# A helical minibinder against ribosomal protein uL22

## The target and its site

The target was uL22, a protein of the bacterial large ribosomal subunit.

Target sequence: MAHAIAKYVRVSPRKARLLIEAIRGQYVPEAIAFLRFSPQRAARPILKVVQSAAANAVFLAERDGGTVDEDALKIVHAVVDEGPRLKRYRPRAMGRAYPIIKPTCHIRVEVQEVPRPQPAGRRARRGSGTAPTAPTSES

Starting binder, 72 residues: PPYISDEEDARLHQAIADAVDDGDKEEVERLIRILEGFNLTPQQREWMRAVVEEEMRELAQYLAEDREARQQ

Co-folded model of the target and the binder:
Amino acid sequence: MAHAIAKYVRVSPRKARLLIEAIRGQYVPEAIAFLRFSPQRAARPILKVVQSAAANAVFLAERDGGTVDEDALKIVHAVVDEGPRLKRYRPRAMGRAYPIIKPTCHIRVEVQEVPRPQPAGRRARRGSGTAPTAPTSES
Amino acid sequence: PPYISDEEDARLHQAIADAVDDGDKEEVERLIRILEGFNLTPQQREWMRAVVEEEMRELAQYLAEDREARQQ
């Protein structure tokens, strides 16, 4: 299981949550396509987190001497937490300044390889319609 | 036209910033027109100019980035 976190993202937690809820439980390629075509500003940072989580899954698999099917990565956990509110001030020649408050959030996405049901008819994707040799007979 | 209170001025500027964060160009323009409909002190007018200019710059950047992302 691989994850990624983006902290202090300059988007509203409420609006980011709408997109996060839409991608929760989706496979990564479908979530990426959805986020690319979403009109919401929050789609860009969420897209980056999803891509990072997928890249981390590939990295961890390679570190352990294996591979992962990126098309079978599924978003198994996705959450938006409230971050601090940033205050911004504008330069002034004279006069009073009011702060502009920019909300932030933290985005966490976890992905896991979950075999897809659709391509089972050809057996080509895994090549293992054969059960792996029974692990108990080998140990 | 009425003079704007400090509180309503601050509220409208925050709403403009929120609309920019949403990428909602039409709402930004609507809110600017509302603000321009008030009598403003020289200090409030300078504050309006500074905030609107910075927020419009951020909106333009967002729209450019969004356009680029949709093509890639």

The site combined helical positions, including target Lys15 and Arg41, with a stretch of strand and loop from target Arg88 to Lys102. The binder met it with helices 1 and 3. All structures and effects on binding described here were computed, and none came from an experiment. Each design was made by mutating the reference, meaning the best binder up to that point, and was compared with it.

## The margins of the site and target Arg90

The design with aspartate in place of Gln43, in helix 3, was predicted to bind far worse than the reference. Gln43 had only grazed target Gly95, and the mutant could not be placed reliably on the target. So faint a contact did not explain so large a loss.

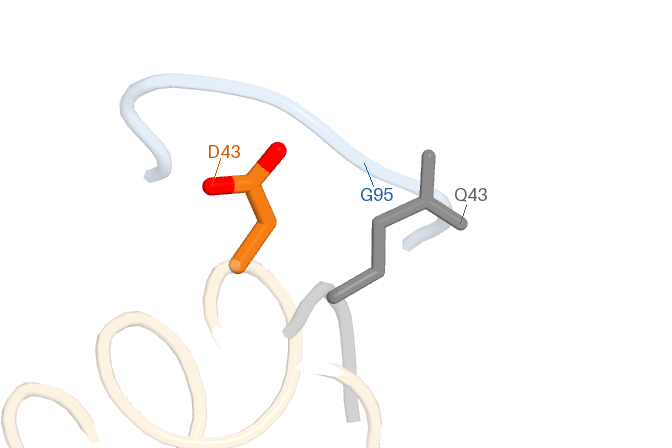
Aspartate in place of Gln43, overlaid on the reference pose near target Gly95, with the old side chain gray, the new one orange and the target blue. The close-ups each come from a single predicted structure, whose polar contacts are dashed; only those that persist from model to model count as bonds in the text.

With asparagine in place of Asp22 and tyrosine in place of Gln72, predicted binding strength was lower. Asp22, in helix 1, had rested against target Lys15 and formed a salt bridge with it, while Gln72, at the binder's tip, had no lasting contact. No dependable pose emerged. Loss of the charge pair was a plausible cause, although the mutations were not tested separately.

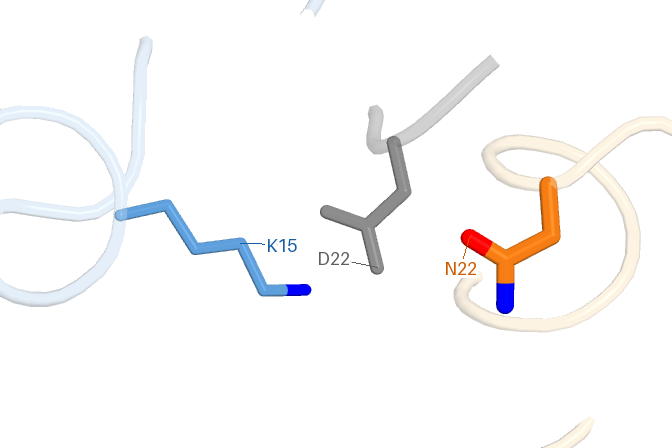
Asparagine in place of Asp22, overlaid on the reference pose beside target Lys15.

The computed effect of leucine in place of His13 and arginine in place of Trp47 was favorable. Position 13, in helix 1, brushed target Ile100 both before and after. In helix 3, Trp47 had lain against target Arg90 and Tyr98, whereas Arg47 lay against target Ala93. The large aromatic ring was apparently dispensable, but neither mutation could be credited alone. Both entered the reference.

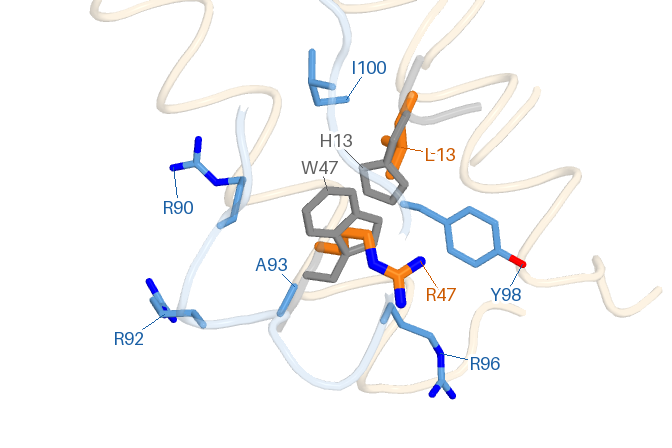
Leucine in place of His13 and arginine in place of Trp47, with target Arg90, Ala93, Tyr98 and Ile100.

Aspartate in place of Val20, in helix 1, was judged far worse for predicted binding. Val20 had made only glancing contact with target Arg41, and the mutant had no convincing pose. A nearby arginine might seem to invite an acid, but the valine may have mattered more for the binder's own packing, which a charge could have disturbed.

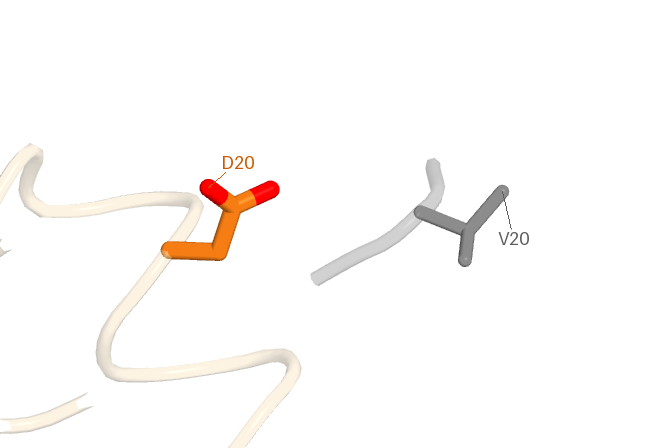
Aspartate in place of Val20, overlaid on the reference pose, with no target residue close enough to be drawn.

Modelled binding was stronger with methionine in place of Ala50, in helix 3. The alanine had sat against target Arg90, yet the methionine kept no consistent target contact. The gains came elsewhere: binder Arg47 hydrogen-bonded to the backbone of target Tyr89, binder Val51 packed against that tyrosine, and the backbone of binder Val20 hydrogen-bonded to target Arg41. The benefit therefore seemed indirect, perhaps through the seating of helix 3. Met50 was carried forward.

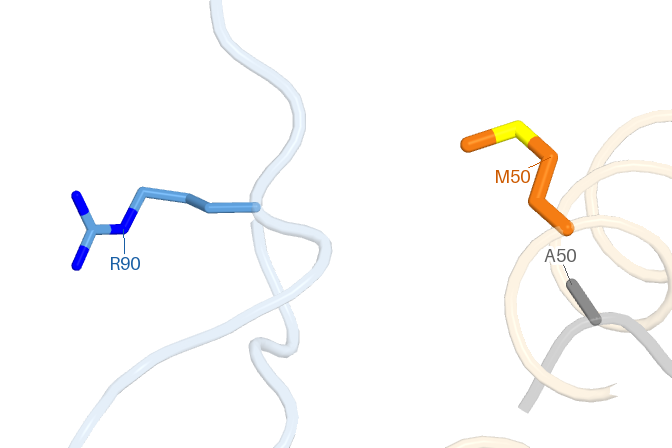
Methionine in place of Ala50, beside target Arg90.

## Along binder helix 3

Phenylalanine in place of Leu59 had a detrimental effect on predicted binding. The leucine had no persistent target contact, while the ring reached target Arg41 and the binder shifted. Binder Arg47 and Val51 now leaned on target Tyr98 and Arg90 respectively, but all three contacts gained with Met50 disappeared. The new packing seemed a poor exchange for those hydrogen bonds and the fit against target Tyr89.

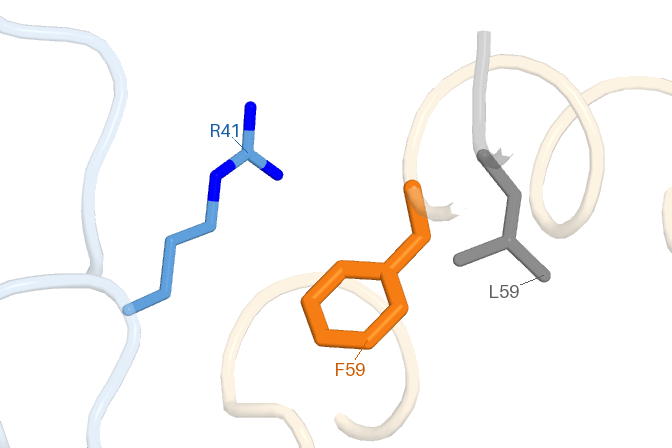
Phenylalanine in place of Leu59, beside target Arg41.

Aspartate in place of Gln43, tried again in the current reference, was predicted to bind about equally well. Neither side chain held a contact with the target. The same mutation had been very costly in the starting binder, so its effect appeared to depend on the surrounding sequence. The reference kept glutamine.

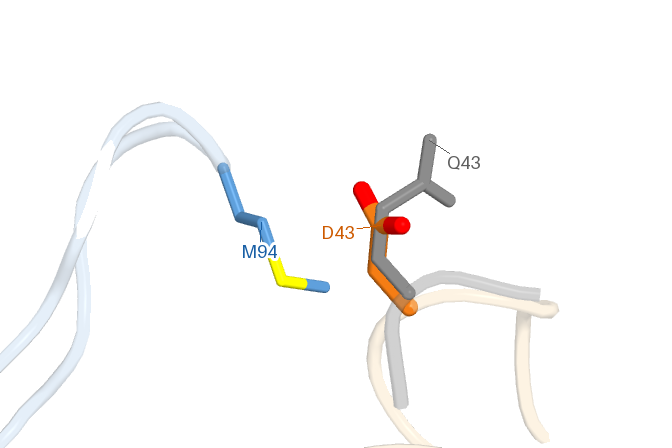
Aspartate in place of Gln43, near target Met94.

Predicted binding strength rose with asparagine in place of Tyr62. The tyrosine had simply packed against target Arg41, and the asparagine preserved that packing while adding a hydrogen bond. Binder Glu65 and Asp66 also formed salt bridges to this arginine, with Asp66 packing against it too. The smaller side chain may have let these acids approach.

Some contacts were given up: the hydrogen bond from the binder's Val20 backbone to target Arg41, the packing of binder Asp22 against target Lys15, and a hydrogen bond from binder Arg70 to the backbone of target Ser38. Asn62 joined the reference.

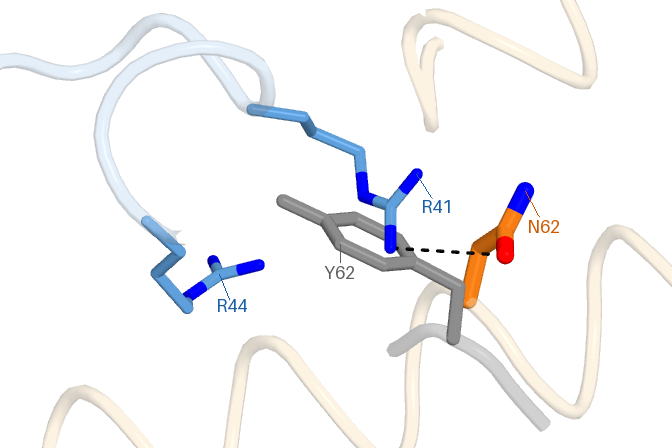
Asparagine in place of Tyr62, with target Arg41 and Arg44.

The computed effect of proline in place of Glu7 and arginine in place of Glu65 was strongly detrimental. Glu7 had only skimmed target Tyr98, whereas Glu65 had a salt bridge to target Arg41. The mutant yielded no trustworthy pose. Proline could have distorted helix 1, and arginine could have turned attraction into repulsion, but their shares of the loss were unresolved.

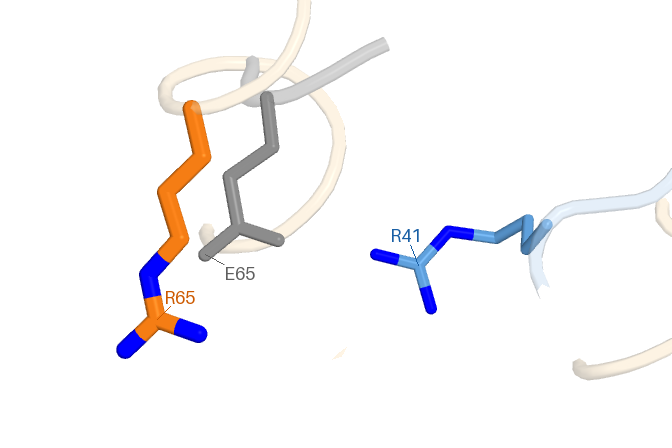
Arginine in place of Glu65, overlaid on the reference pose beside target Arg41.

Serine in place of Gln43 was judged equivalent to the reference in predicted binding and was not retained. Like glutamine, it made no stable target contact, which suggested that this position now lay outside the working interface.

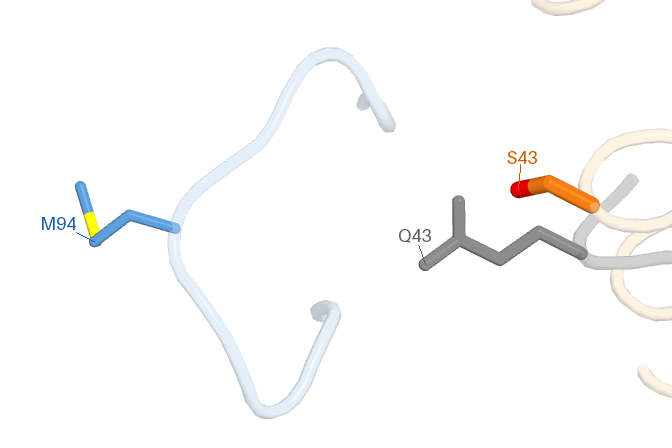
Serine in place of Gln43, near target Met94.

## Around target Lys102 and Tyr89

With methionine in place of Ala10 and glutamate in place of Asp21, both in helix 1, binding was expected to be weaker. Met10 extended the alanine's packing on target Tyr98 to target Ala97 and Ile100, and binder Gln14 also gained contact with that isoleucine. Asp21 had formed salt bridges with target Arg10 and Lys102, plus a hydrogen bond from its backbone to target Arg41. Glu21 instead engaged target Val11, the Ser12 backbone and Lys15. The longer acid may have missed the better partners, although Met10 could also have contributed.

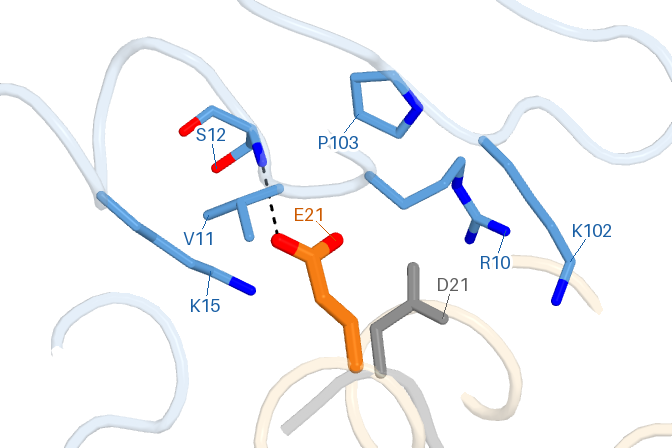
Glutamate in place of Asp21, with target Arg10, Val11, Ser12, Lys15 and Lys102.

Arginine in place of Glu55, in helix 3, was highly unfavorable for modelled binding. Glu55 had packed against target Tyr89, hydrogen-bonded to it and formed a salt bridge with target Lys102. No reliable pose was found for the mutant, consistent with putting a positive charge where the lysine had been paired with an acid.

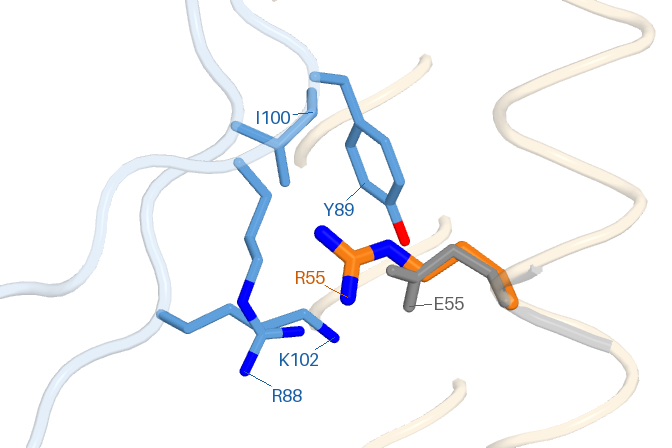
Arginine in place of Glu55, overlaid on the reference pose among target Arg88, Tyr89, Ile100 and Lys102.

The design with arginine in place of Asp21 was predicted to bind far worse. It did not settle into a credible pose. The aspartate had paired with both target Arg10 and Lys102, so reversing its charge probably replaced two attractions with repulsion.

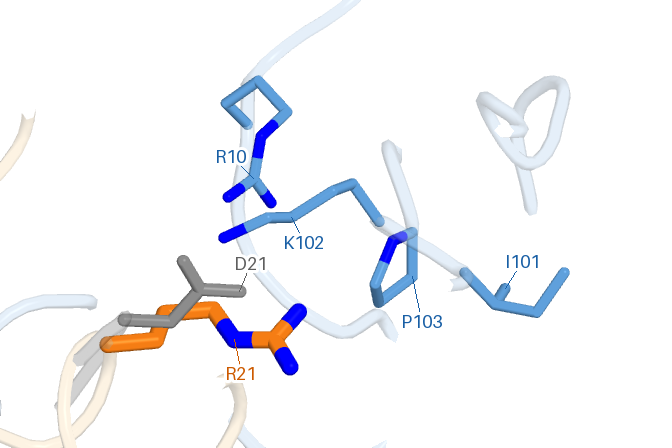
Arginine in place of Asp21, overlaid on the reference pose near target Arg10 and Lys102.

Predicted binding strength fell with aspartate in place of Arg47. The arginine had hydrogen-bonded to the backbone of target Tyr89 and Tyr98, while the aspartate packed against target Arg90 and formed a salt bridge with it. Binder Val51 also met that arginine and binder Glu54 paired with target Arg88, but binder Asp66 lost its packing on target Arg41. Even on this basic surface, a long donor reaching backbone carbonyls seemed more useful than added salt bridges.

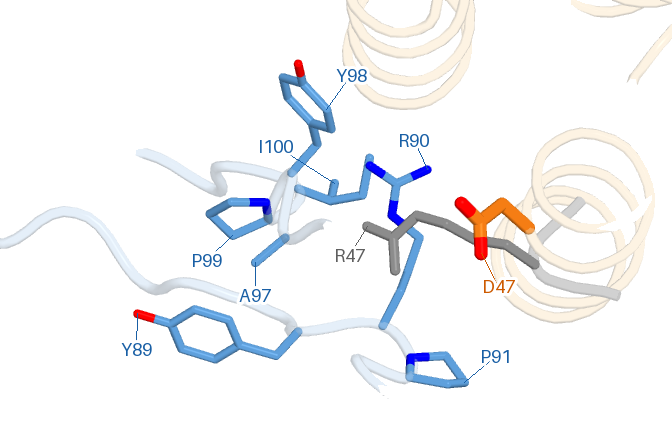
Aspartate in place of Arg47, with target Tyr89, Arg90 and Tyr98.

## Target Arg41, Arg44 and the strand at Ile101

The computed effect of glutamate in place of Asp66, in helix 3, was unfavorable. Asp66 had packed against target Arg41 and formed salt bridges to both it and target Arg44. Glu66 kept only the bridge to target Arg41, and binder Glu65 lost its own, though binder Arg47 gained packing on target Tyr98. With charge unchanged, the extra methylene probably spoiled the geometry of the cluster.

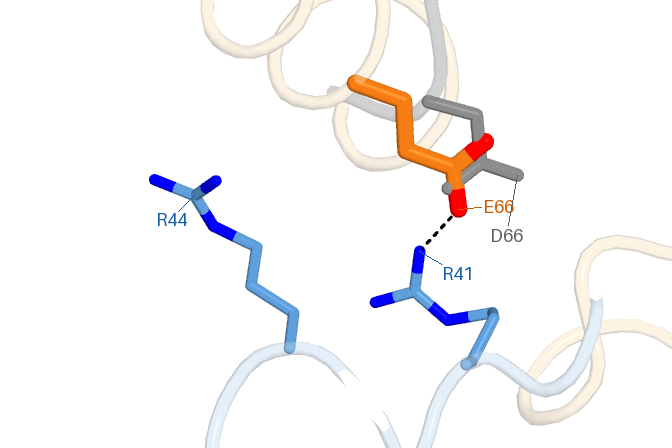
Glutamate in place of Asp66, with target Arg41 and Arg44.

Leucine in place of Glu54 together with valine in place of Asp66 was judged far worse for predicted binding. Glu54, in helix 3, had rested on target Tyr89, and Asp66 had held target Arg41 and Arg44. The binder moved, and neither hydrophobic replacement maintained a target contact. The lost salt bridges were a likely contributor, but the effect of Leu54 could not be separated.

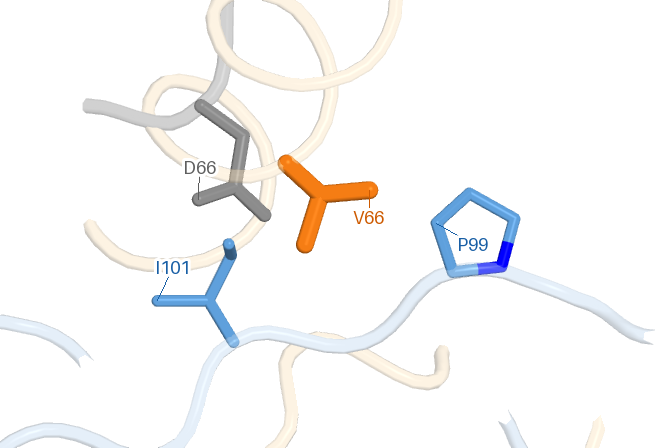
Valine in place of Asp66, with the earlier binder overlaid on the new pose near target Pro99 and Ile101.

Modelled binding was much weaker with glutamate in place of Gln14, in helix 1. Both side chains packed against target Ile101 and hydrogen-bonded to its backbone. Glutamate also touched target Ile100, and binder Asp18 gained a salt bridge to target Lys15, so the contacts did not account for the loss. Possibly it was costly to bury a charge beside the isoleucines, or to give up the amide's ability to donate hydrogen bonds.

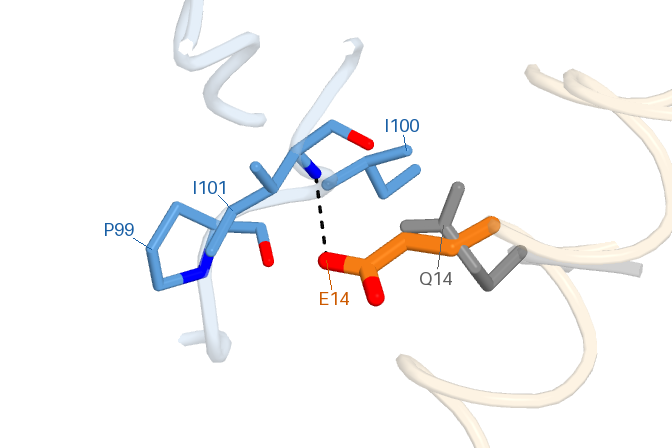
Glutamate in place of Gln14, with target Pro99, Ile100 and Ile101.

Glutamine in place of Asp21 and arginine in place of Asp66 had a severely detrimental effect on predicted binding. Gln21 kept the backbone hydrogen bond to target Arg41, packed against target Arg10 and hydrogen-bonded to the backbone of target Arg10 and Pro103, but both of the aspartate's salt bridges were gone. Arg66 brought a positive charge close to target Arg41, which also lost its bridge to binder Glu65. Binder Arg47 gained packing on target Tyr98. Charge pairing suffered at both mutated positions, so neither could be blamed alone.

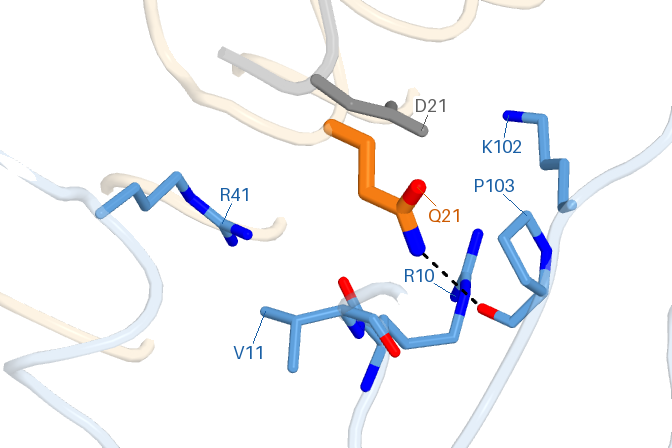
Glutamine in place of Asp21, with target Arg10, Arg41, Lys102 and Pro103.

## The interface as a whole

The best design carried Leu13, Arg47, Met50 and Asn62. It was predicted to bind far better than the starting binder, with a confidently modelled interface.

Final sequence: PPYISDEEDARLLQAIADAVDDGDKEEVERLIRILEGFNLTPQQRERMRMVVEEEMRELAQNLAEDREARQQ

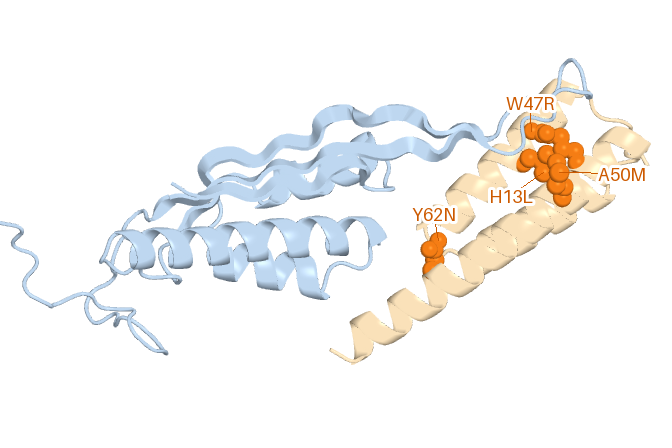
The final complex, with the target pale blue, the binder pale orange and the side chains that differ from the start as orange spheres.

The predictions favored acids matched to two basic patches on the target. Target Arg10 and Lys102 were served by binder Asp21 and Glu58, with binder Glu55 linking the lysine to target Tyr89. Target Arg41 was held by binder Asn62, Glu65 and Asp66, the last also reaching target Arg44. A small polar residue suited position 62, and the shorter acid suited position 66 and probably 21. Binder Asp22 paired with target Lys15.

Elsewhere, the predictions favored hydrogen bonds to the target's backbone: from a neutral amide at binder position 14 to target Ile101, and from arginine at 47 to target Tyr89 and Tyr98. Binder Ala10 packed against target Tyr98, and binder Val51 and Glu54 against target Tyr89. Methionine at 50 appeared to help indirectly, while position 43 tolerated polar substitutions in the later references.

The models argued against positive charge at binder positions 21 and 55, and probably at 65 and 66. They also disfavored acids at 14, 20 and 47 and phenylalanine at 59. Although the site was basic, negative charge seemed to help only where its position and reach fitted the target.